# Fitting a helical minibinder to a bacterial UPF0033 domain

The starting design is a 65-residue minibinder that lays its second and third helices, and the loop between them, against a bacterial UPF0033 domain-containing protein.

Target sequence: MKEAKTDYTIDYFLNLEGEPCPFPAMKTVDAYDDMKDGEVIEIISDCPQSINNIPVDAKNRHHEILLVEQNGPTFRYVIRK

Starting binder sequence: SKYDKAFEKGKEIAKKEGREDLIDEGKELIDAQEAAAKKHGEELPEEEVEQIAENTFEILIIQNN

Modelled complex:
């Protein structure tokens, strides 16, 4: 049932390109505090370690990871709180 | 390279879960992280690169199940 998770809207957007680690992960956590359950955030980062931070933290917080995507050195994460 | 070694370790996760169809996407993600590190002039420790590969495949499996 989870494979068809294309029916969502982006409620928040964080472009964190150019931010050095660990700042993208910190700003993502701050954003979660502003979100209500079920809201969706899109995060863009070019930090090389972001996959160890952003999606792992979302999993540990029991948030839903809707998309992990790459475009060259840039990563795109879509997470539902 | 340490990224190639980490990829070899990480792809075993996909094999054990019966998701060998995800190995190519995992390689692309790991190669992209190597490219980002080189672009930023960062040299990541081997332990961290191994963790990156493992997390990549875990996340892909969760997303594609």
């Amino acid at each position: 049932m989870k494979e068809a998770k294309t029916d969502y809207t982006i409620d928040y957007f964080l472009n964190l390109e150019g931010e050095p680690c660990p700042f993208p992960a910190m700003k993502t956590v701050d954003a979660y505090d502003d979100m209500k359950d079920g809201e969706v955030i899109e995060i863009i980062s070019d930090c090389p370690q972001s996959i160890n931070n952003i999606p792992v933290d979302a999993k540990n917080r029991h948030h839903e990871i809707l998309l992990v995507e790459q475009n060259g050195p840039t990563f795109r994460y879509v997470i539902r709180k | 390279s340490k990224y190639d070694k980490a990829f070899e370790k990480g792809k075993e996760i996909a094999k054990k879960e019966g998701r060998e169809d995800l190995i190519d996407e995992g390689k692309e993600l790991i190669d992209a992280q190597e490219a980002a590190a080189k672009k930023h002039g960062e040299e990541l420790p081997e332990e961290e690169v191994e963790q990156i590969a493992e997390n990549t495949f875990e996340i892909l499996i969760i997303q594609n199940n």

Binder helix 2 runs from target strand residues Gln70 and Phe75 to target Pro48, at the start of a helix. Binder helix 3 follows that target helix past Gln49, Ile51 and Asn52. All structures and binding effects here are computed, not measured.

Each step mutates the parent sequence, meaning the best design so far, and is compared with it. Mutated residues always belong to the binder.

## Along the two binding helices

Problem 1. Lys39 in helix 2 rests on target Pro73, and Thr56 in helix 3 on target Ile51. Does K39L/T56L reduce binding?

Solution. Yes, it reduces predicted binding, so the parent sequence stays. The variant cannot be placed reliably on the target, and neither leucine can be singled out as the cause.

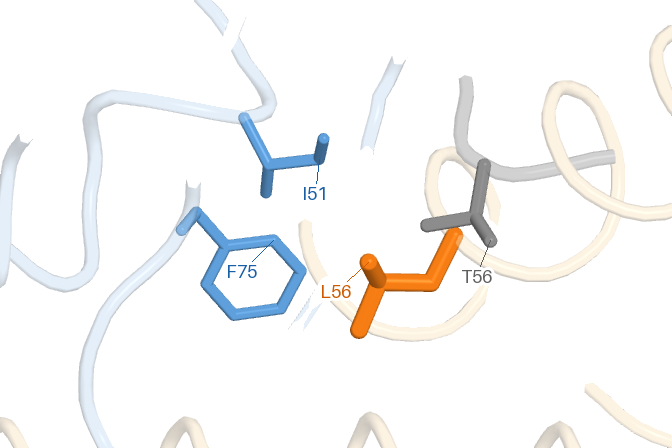
T56L beside target Ile51 and Phe75, with the old side chain gray, the new one orange and target residues blue. These views use one predicted model apiece and draw its polar contacts as dashes; only those that persist from model to model count as bonds in the text.

Problem 2. Gln33 in helix 2 meets target Ile51 and Phe75, loop residue Glu42 meets target Pro48, and Thr56 meets target Ile51. How does Q33Y/E42L/T56V affect the thermodynamic favourability of binding?

Solution. It goes down in the prediction, and no dependable bound arrangement emerges. Tyrosine may be too bulky for the glutamine's space, though the other mutations could contribute.

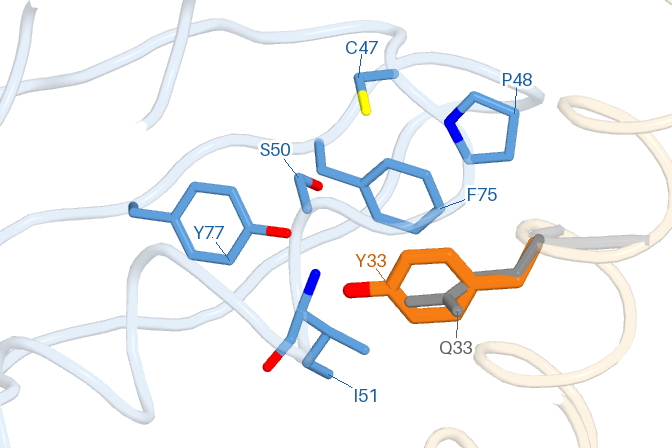
Q33Y, overlaid on the parent's pose, near target Pro48, Ile51 and Phe75.

Problem 3. Leu29 and Ala32 in helix 2 both touch target Gln70 and Phe75, while Ile52 in helix 3 touches target Asn52. In your view, does L29F/A32N/I52F make the binder stick better?

Solution. No, predicted binding stays roughly where it was, and the parent sequence is kept. Phe29 adds target Val68 and Glu69, Asn32 trades target Phe75 for Gly72, and Phe52 adds target Gln49, Ile51 and a backbone hydrogen bond with Asn52. Helix 3 loses contacts at positions 55, 56 and 62, which may offset these gains.

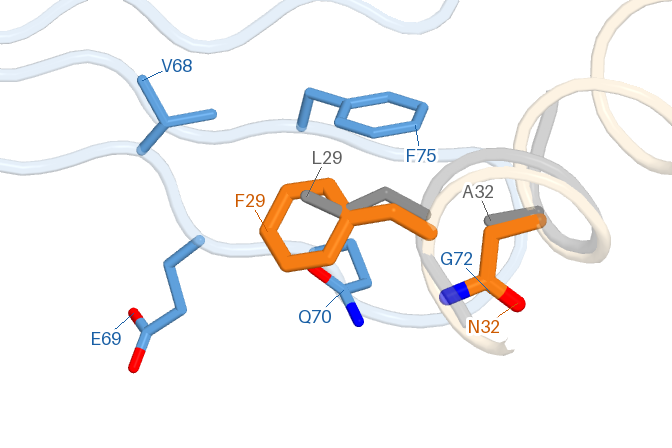
L29F/A32N with target Val68, Glu69, Gln70, Gly72 and Phe75.

Problem 4. Gln33 lies against target Ile51 and Phe75, and Ile59 in helix 3 against target Pro55, Ile65 and Val68. After Q33Y/I59L, does the binder bind more or less avidly?

Solution. Less avidly, the prediction suggests, and its placement is uncertain. Tyr33 again accompanies a loss, making it a likelier cause than the conservative leucine swap.

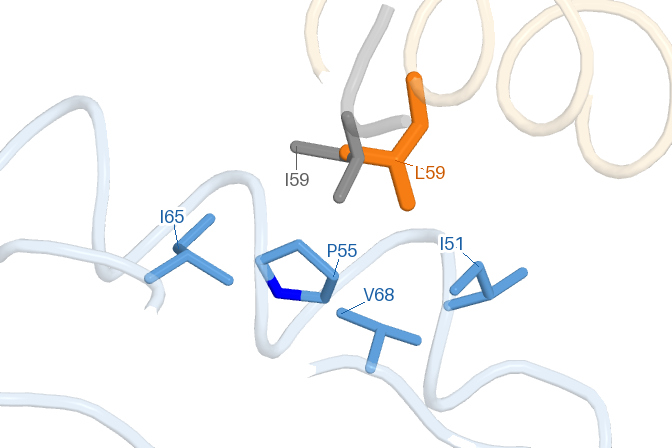
I59L among target Ile51, Pro55, Ile65 and Val68.

## Helix 2 around target Pro48

Problem 5. Leu29 contacts target Gln70 and Phe75, and the methyl group of Ala36 sits against target Pro48 and Pro73. Does L29F/A36F reduce binding?

Solution. Yes, computed binding falls, with no trustworthy docking. Since Phe29 is tolerated in step 3, suspicion falls on Phe36, whose ring probably crowds the two prolines.

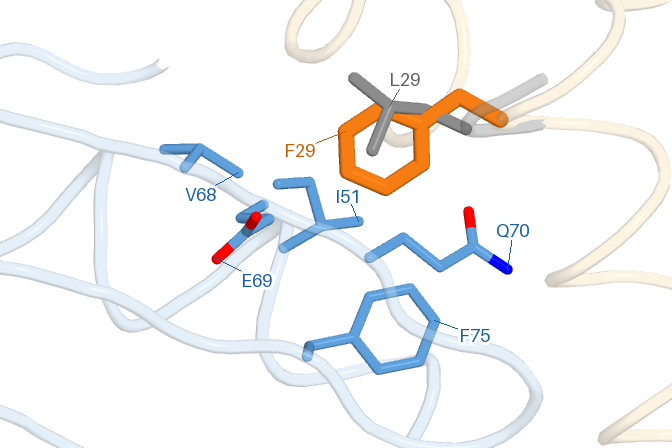
L29F near target Val68, Gln70 and Phe75.

Problem 6. Ala32 touches target Gln70 and Phe75, Ala36 target Pro48 and Pro73, and loop residue Leu44 target Gln49. How is the favourability of binding affected by A32L/A36G/L44H?

Solution. It is predicted to go down, and the new contacts are unresolved. Glycine removes a packing methyl and tends to loosen helices, one plausible cause among these mutations.

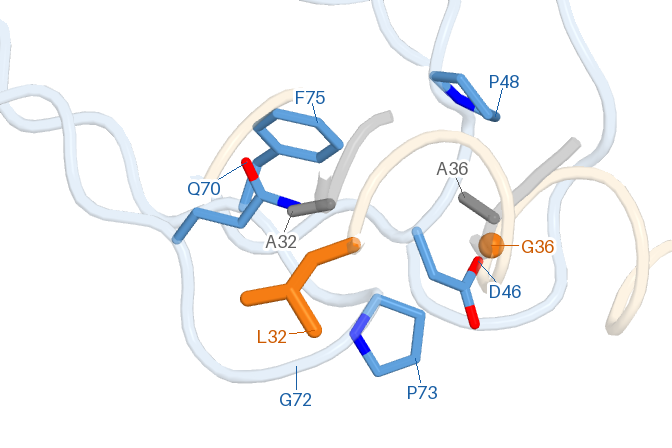
A32L/A36G with target Pro48, Gln70, Pro73 and Phe75.

Problem 7. Ala36 faces target Pro48 and Pro73. His40 leans on target Asp46 and Pro48 and hydrogen-bonds to the Asp46 backbone. Would you expect A36F/H40K to make the binder stick better?

Solution. No, modelled binding worsens, without a settled pose. Lysine might seem suited to an aspartate, but it may not reproduce the histidine's ring packing and backbone bond. Phe36 is also suspect again.

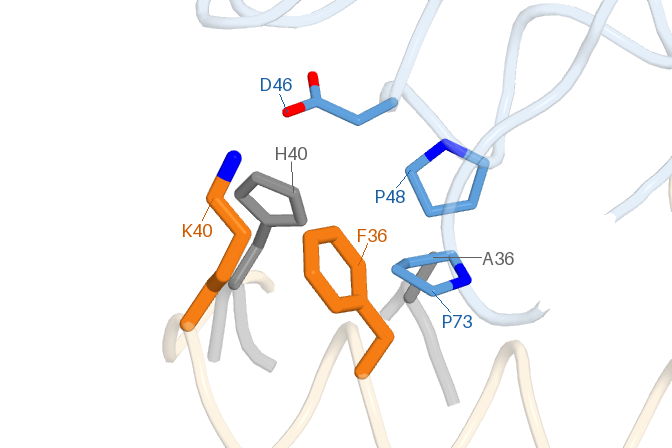
A36F/H40K beside target Asp46, Pro48 and Pro73.

Problem 8. Ala37 and Glu42 both touch target Pro48, while Glu58 in helix 3 forms a salt bridge with target Lys59. After A37R/E42W/E58D, is binding more or less avid?

Solution. Less avid, according to the prediction, which leaves the binder's position in doubt. Two large side chains may crowd the proline, and the shorter aspartate may reach the lysine less easily.

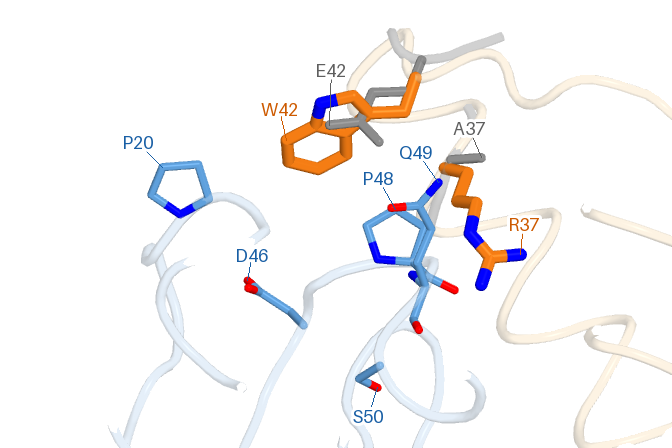
A37R/E42W, overlaid on the parent's pose, near target Pro20, Asp46, Pro48 and Gln49.

Problem 9. Glu25 in helix 2 has no lasting contact with the target, whereas His40 engages target Asp46 and Pro48. Does E25M/H40Y reduce binding?

Solution. Yes, predicted binding drops, and no reliable complex results. Losing His40 is the likelier reason, since tyrosine carries its hydrogen-bonding group much farther out.

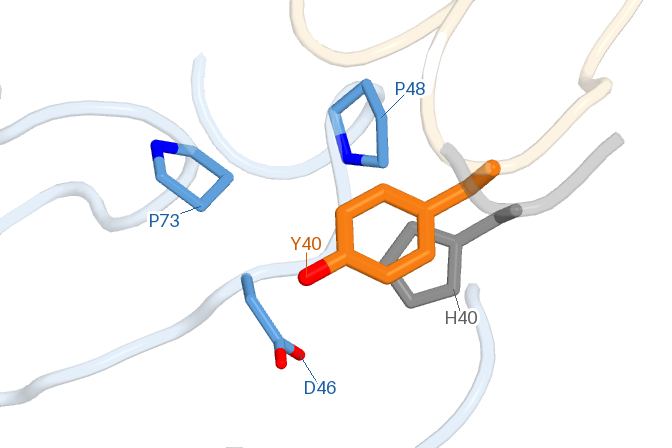
H40Y with target Asp46, Pro48 and Pro73.

## The target's strands, from Val68 to Phe75

Problem 10. Leu29 rests on target Gln70 and Phe75. In helix 3, Thr56 meets target Ile51 and Ile62 meets target Lys59. How does L29N/T56I/I62A affect the favourability of binding?

Solution. It goes up greatly in the prediction, and this variant becomes the parent sequence. The binder shifts: Asn29 touches target Gln70 and makes a backbone hydrogen bond with it, Ile56 lies against target Gln70 and Phe75, and Ala62 has no regular partner. Binder Gln33 gains target Pro48 and a hydrogen bond to the target Gly72 backbone. Binder Ala32 leaves target Gln70 and Phe75 for Gly72, and binder Ala36 leaves target Pro73.

Isoleucine plausibly suits the aromatic ring better than polar threonine. Yet leucine and valine at 56 appear in losing variants, so the gain may depend on the combination.

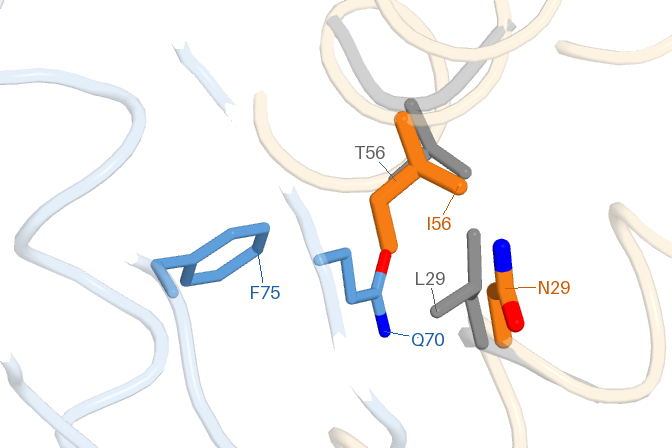
L29N/T56I beside target Gln70 and Phe75, with the earlier binder overlaid on the variant's pose.

Problem 11. Asn29 bonds with target Gln70, and Leu44 grazes target Pro48 and Gln49. Gln33 now sits against target Pro48 and Phe75, hydrogen-bonding to the target backbone at Gly72 and Pro73. Do you think N29T/Q33V/L44T makes the binder stick better?

Solution. No, predicted binding is far worse, with no credible placement. Valine is short and cannot make side-chain hydrogen bonds, so it probably forfeits the glutamine's hold on the target loop. The threonines may add to the loss.

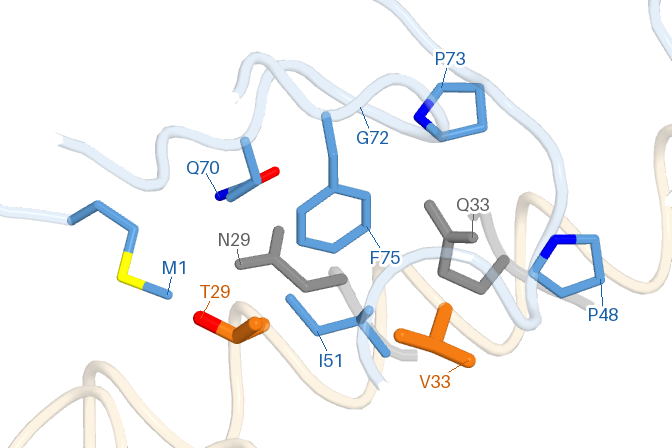
N29T/Q33V near target Pro48, Gln70, Gly72, Pro73 and Phe75.

Problem 12. In helix 3, Gln51 touches target Asn52, and Ile59 now touches target Ile51, Val68 and Phe75. After Q51M/I59L, does the binder bind more or less avidly?

Solution. More avidly, the prediction suggests, and both mutations join the parent sequence. Met51 keeps target Asn52, Leu59 lies along target Val68 and Glu69, and binder Glu48 gains contact with target Gln49. Leucine's branching may fit the strand better, and both new residues suit a helix, but their effects are not separated. The earlier loss with Leu59 involves Tyr33 and a different parent.

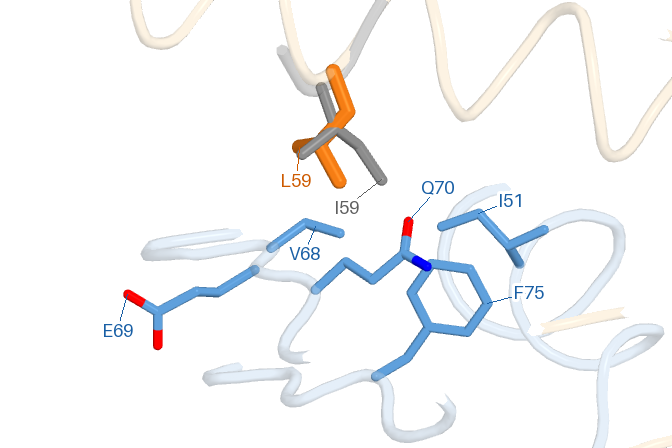
I59L with target Ile51, Val68, Glu69 and Phe75.

Problem 13. Asp24 in helix 2 makes no consistent target contact, while Gln63, near the end of helix 3, hydrogen-bonds to the backbone of target Val68. Does D24E/Q63N reduce binding?

Solution. No, it increases predicted binding, and both mutations are carried forward. Asn63 keeps the same bond and Glu24 still lacks a steady partner, so the contacts do not explain the gain.

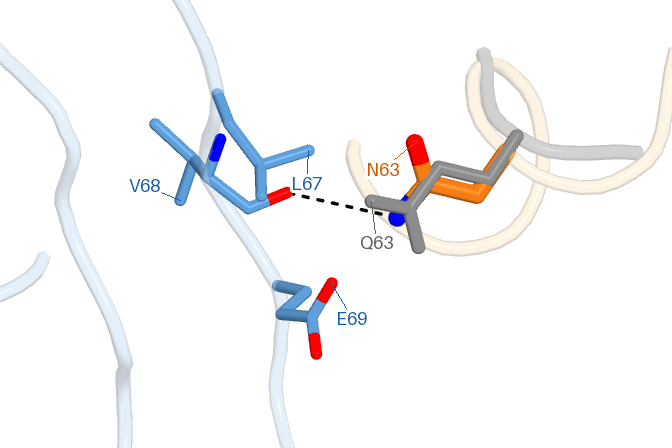
Q63N beside target Leu67, Val68 and Glu69.

## The binder's loop and its flanking helices

Problem 14. Tyr3 in helix 1 brushes target Pro48, and Met51 touches target Asn52. Glu42 now rests on target Pro20 and Cys21, hydrogen-bonding to the Cys21 backbone. How does Y3M/E42V/M51T affect the favourability of binding?

Solution. It is computed to go down, so the parent sequence stays. Thr51 retains target Asn52, but Met3 and Val42 make no lasting contact, and binder Glu48 loses its packing against target Gln49. Valine probably lacks the reach and polarity to hold the target loop, though all three mutations could matter.

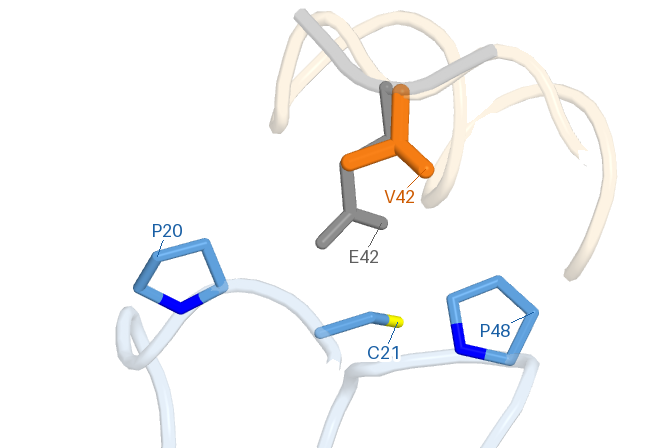
E42V with target Pro20, Cys21 and Pro48.

Problem 15. Gln33 touches target Pro48 and Phe75 and bonds to the target backbone at Gly72 and Pro73. Leu59 covers target Val68, Glu69 and Phe75. In your view, does Q33L/L59W make the binder stick better?

Solution. No, modelled binding becomes much worse, and the docking is unreliable. Leucine lacks glutamine's hydrogen-bonding amide, and tryptophan may be too large to lie against the strands.

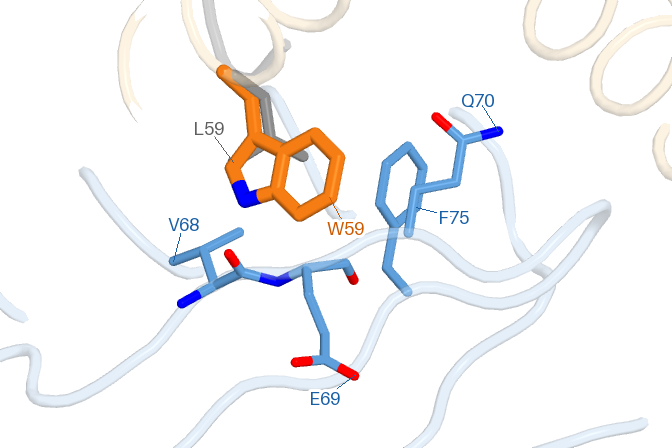
L59W, overlaid on the parent's pose, near target Val68, Glu69, Gln70 and Phe75.

Problem 16. Ala37 only skims target Pro48, and Asn63 bonds to the target Val68 backbone. After A37T/N63Y, is binding more or less avid?

Solution. Far less avid in the prediction, with no clear bound position. Tyrosine probably cannot reproduce the bond that both glutamine and asparagine make at 63, and branched threonine may disturb helix 2.

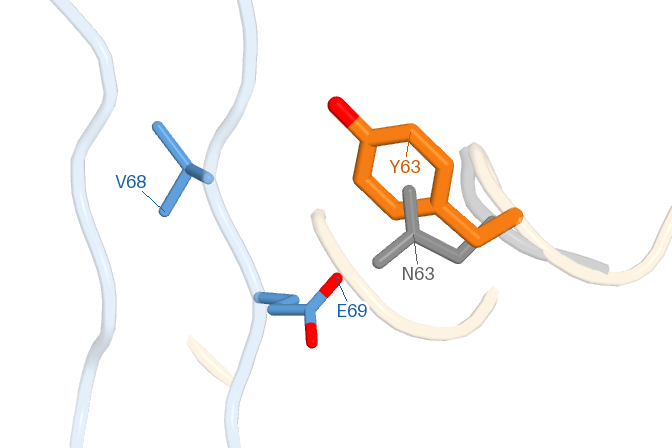
N63Y, overlaid on the parent's pose, beside target Val68 and Glu69.

Problem 17. Ala36 contacts target Pro48, Glu42 holds target Pro20 and Cys21, and Ile56 rests on target Phe75. Does A36K/E42G/I56H reduce binding?

Solution. Yes, it sharply reduces predicted binding, and the new contacts cannot be assigned. Any of the mutations could be responsible: lysine brings bulk and charge to a close contact, glycine removes the loop's side chain, and histidine makes a hydrophobic position polar.

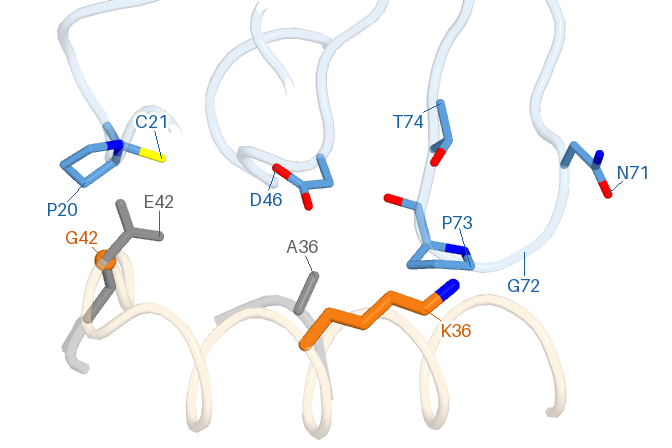
A36K/E42G, overlaid on the parent's pose, near target Pro20, Cys21, Asp46 and Pro73.

## The whole interface

The best design comes from step 13 and carries D24E/L29N/Q51M/T56I/I59L/I62A/Q63N. It is predicted to bind far better than the start, with a confidently modelled interface.

Final binder sequence: SKYDKAFEKGKEIAKKEGREDLIEEGKENIDAQEAAAKKHGEELPEEEVEMIAENIFELLIANNN

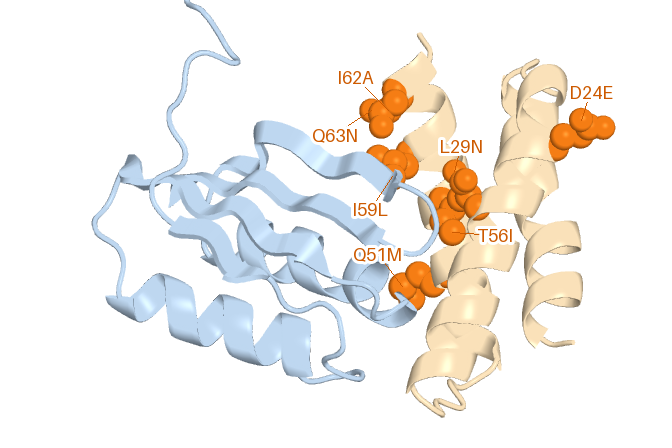
The final complex, with the target pale blue, the binder pale orange and side chains that differ from the start as orange spheres.

The predictions favour a binder that combines medium-sized hydrophobic side chains with hydrogen bonds to the target's backbone. On binder helix 3, Ile52 covers target Pro48 and Ile51, Ile56 meets target Phe75, and Leu59 lies over target Val68, Glu69 and Phe75. Binder Glu48 and Asn55 add hydrogen bonds to target Gln49 and Asn52, respectively.

Polar side chains of suitable reach supply the backbone bonds: binder Gln33 to target Gly72 and Pro73, His40 to target Asp46, Glu42 to target Cys21, and an amide at 63 to target Val68. Binder Asn29 adds a backbone hydrogen bond with target Gln70, while small Ala36 fits against target Pro48.

Because every step combines mutations, these preferences are inferences. The predictions favour keeping binder Gln33, His40 and Glu42, and avoiding bulk or glycine at 36, larger residues at 37, histidine at 56, and large aromatic rings at 59 or 63.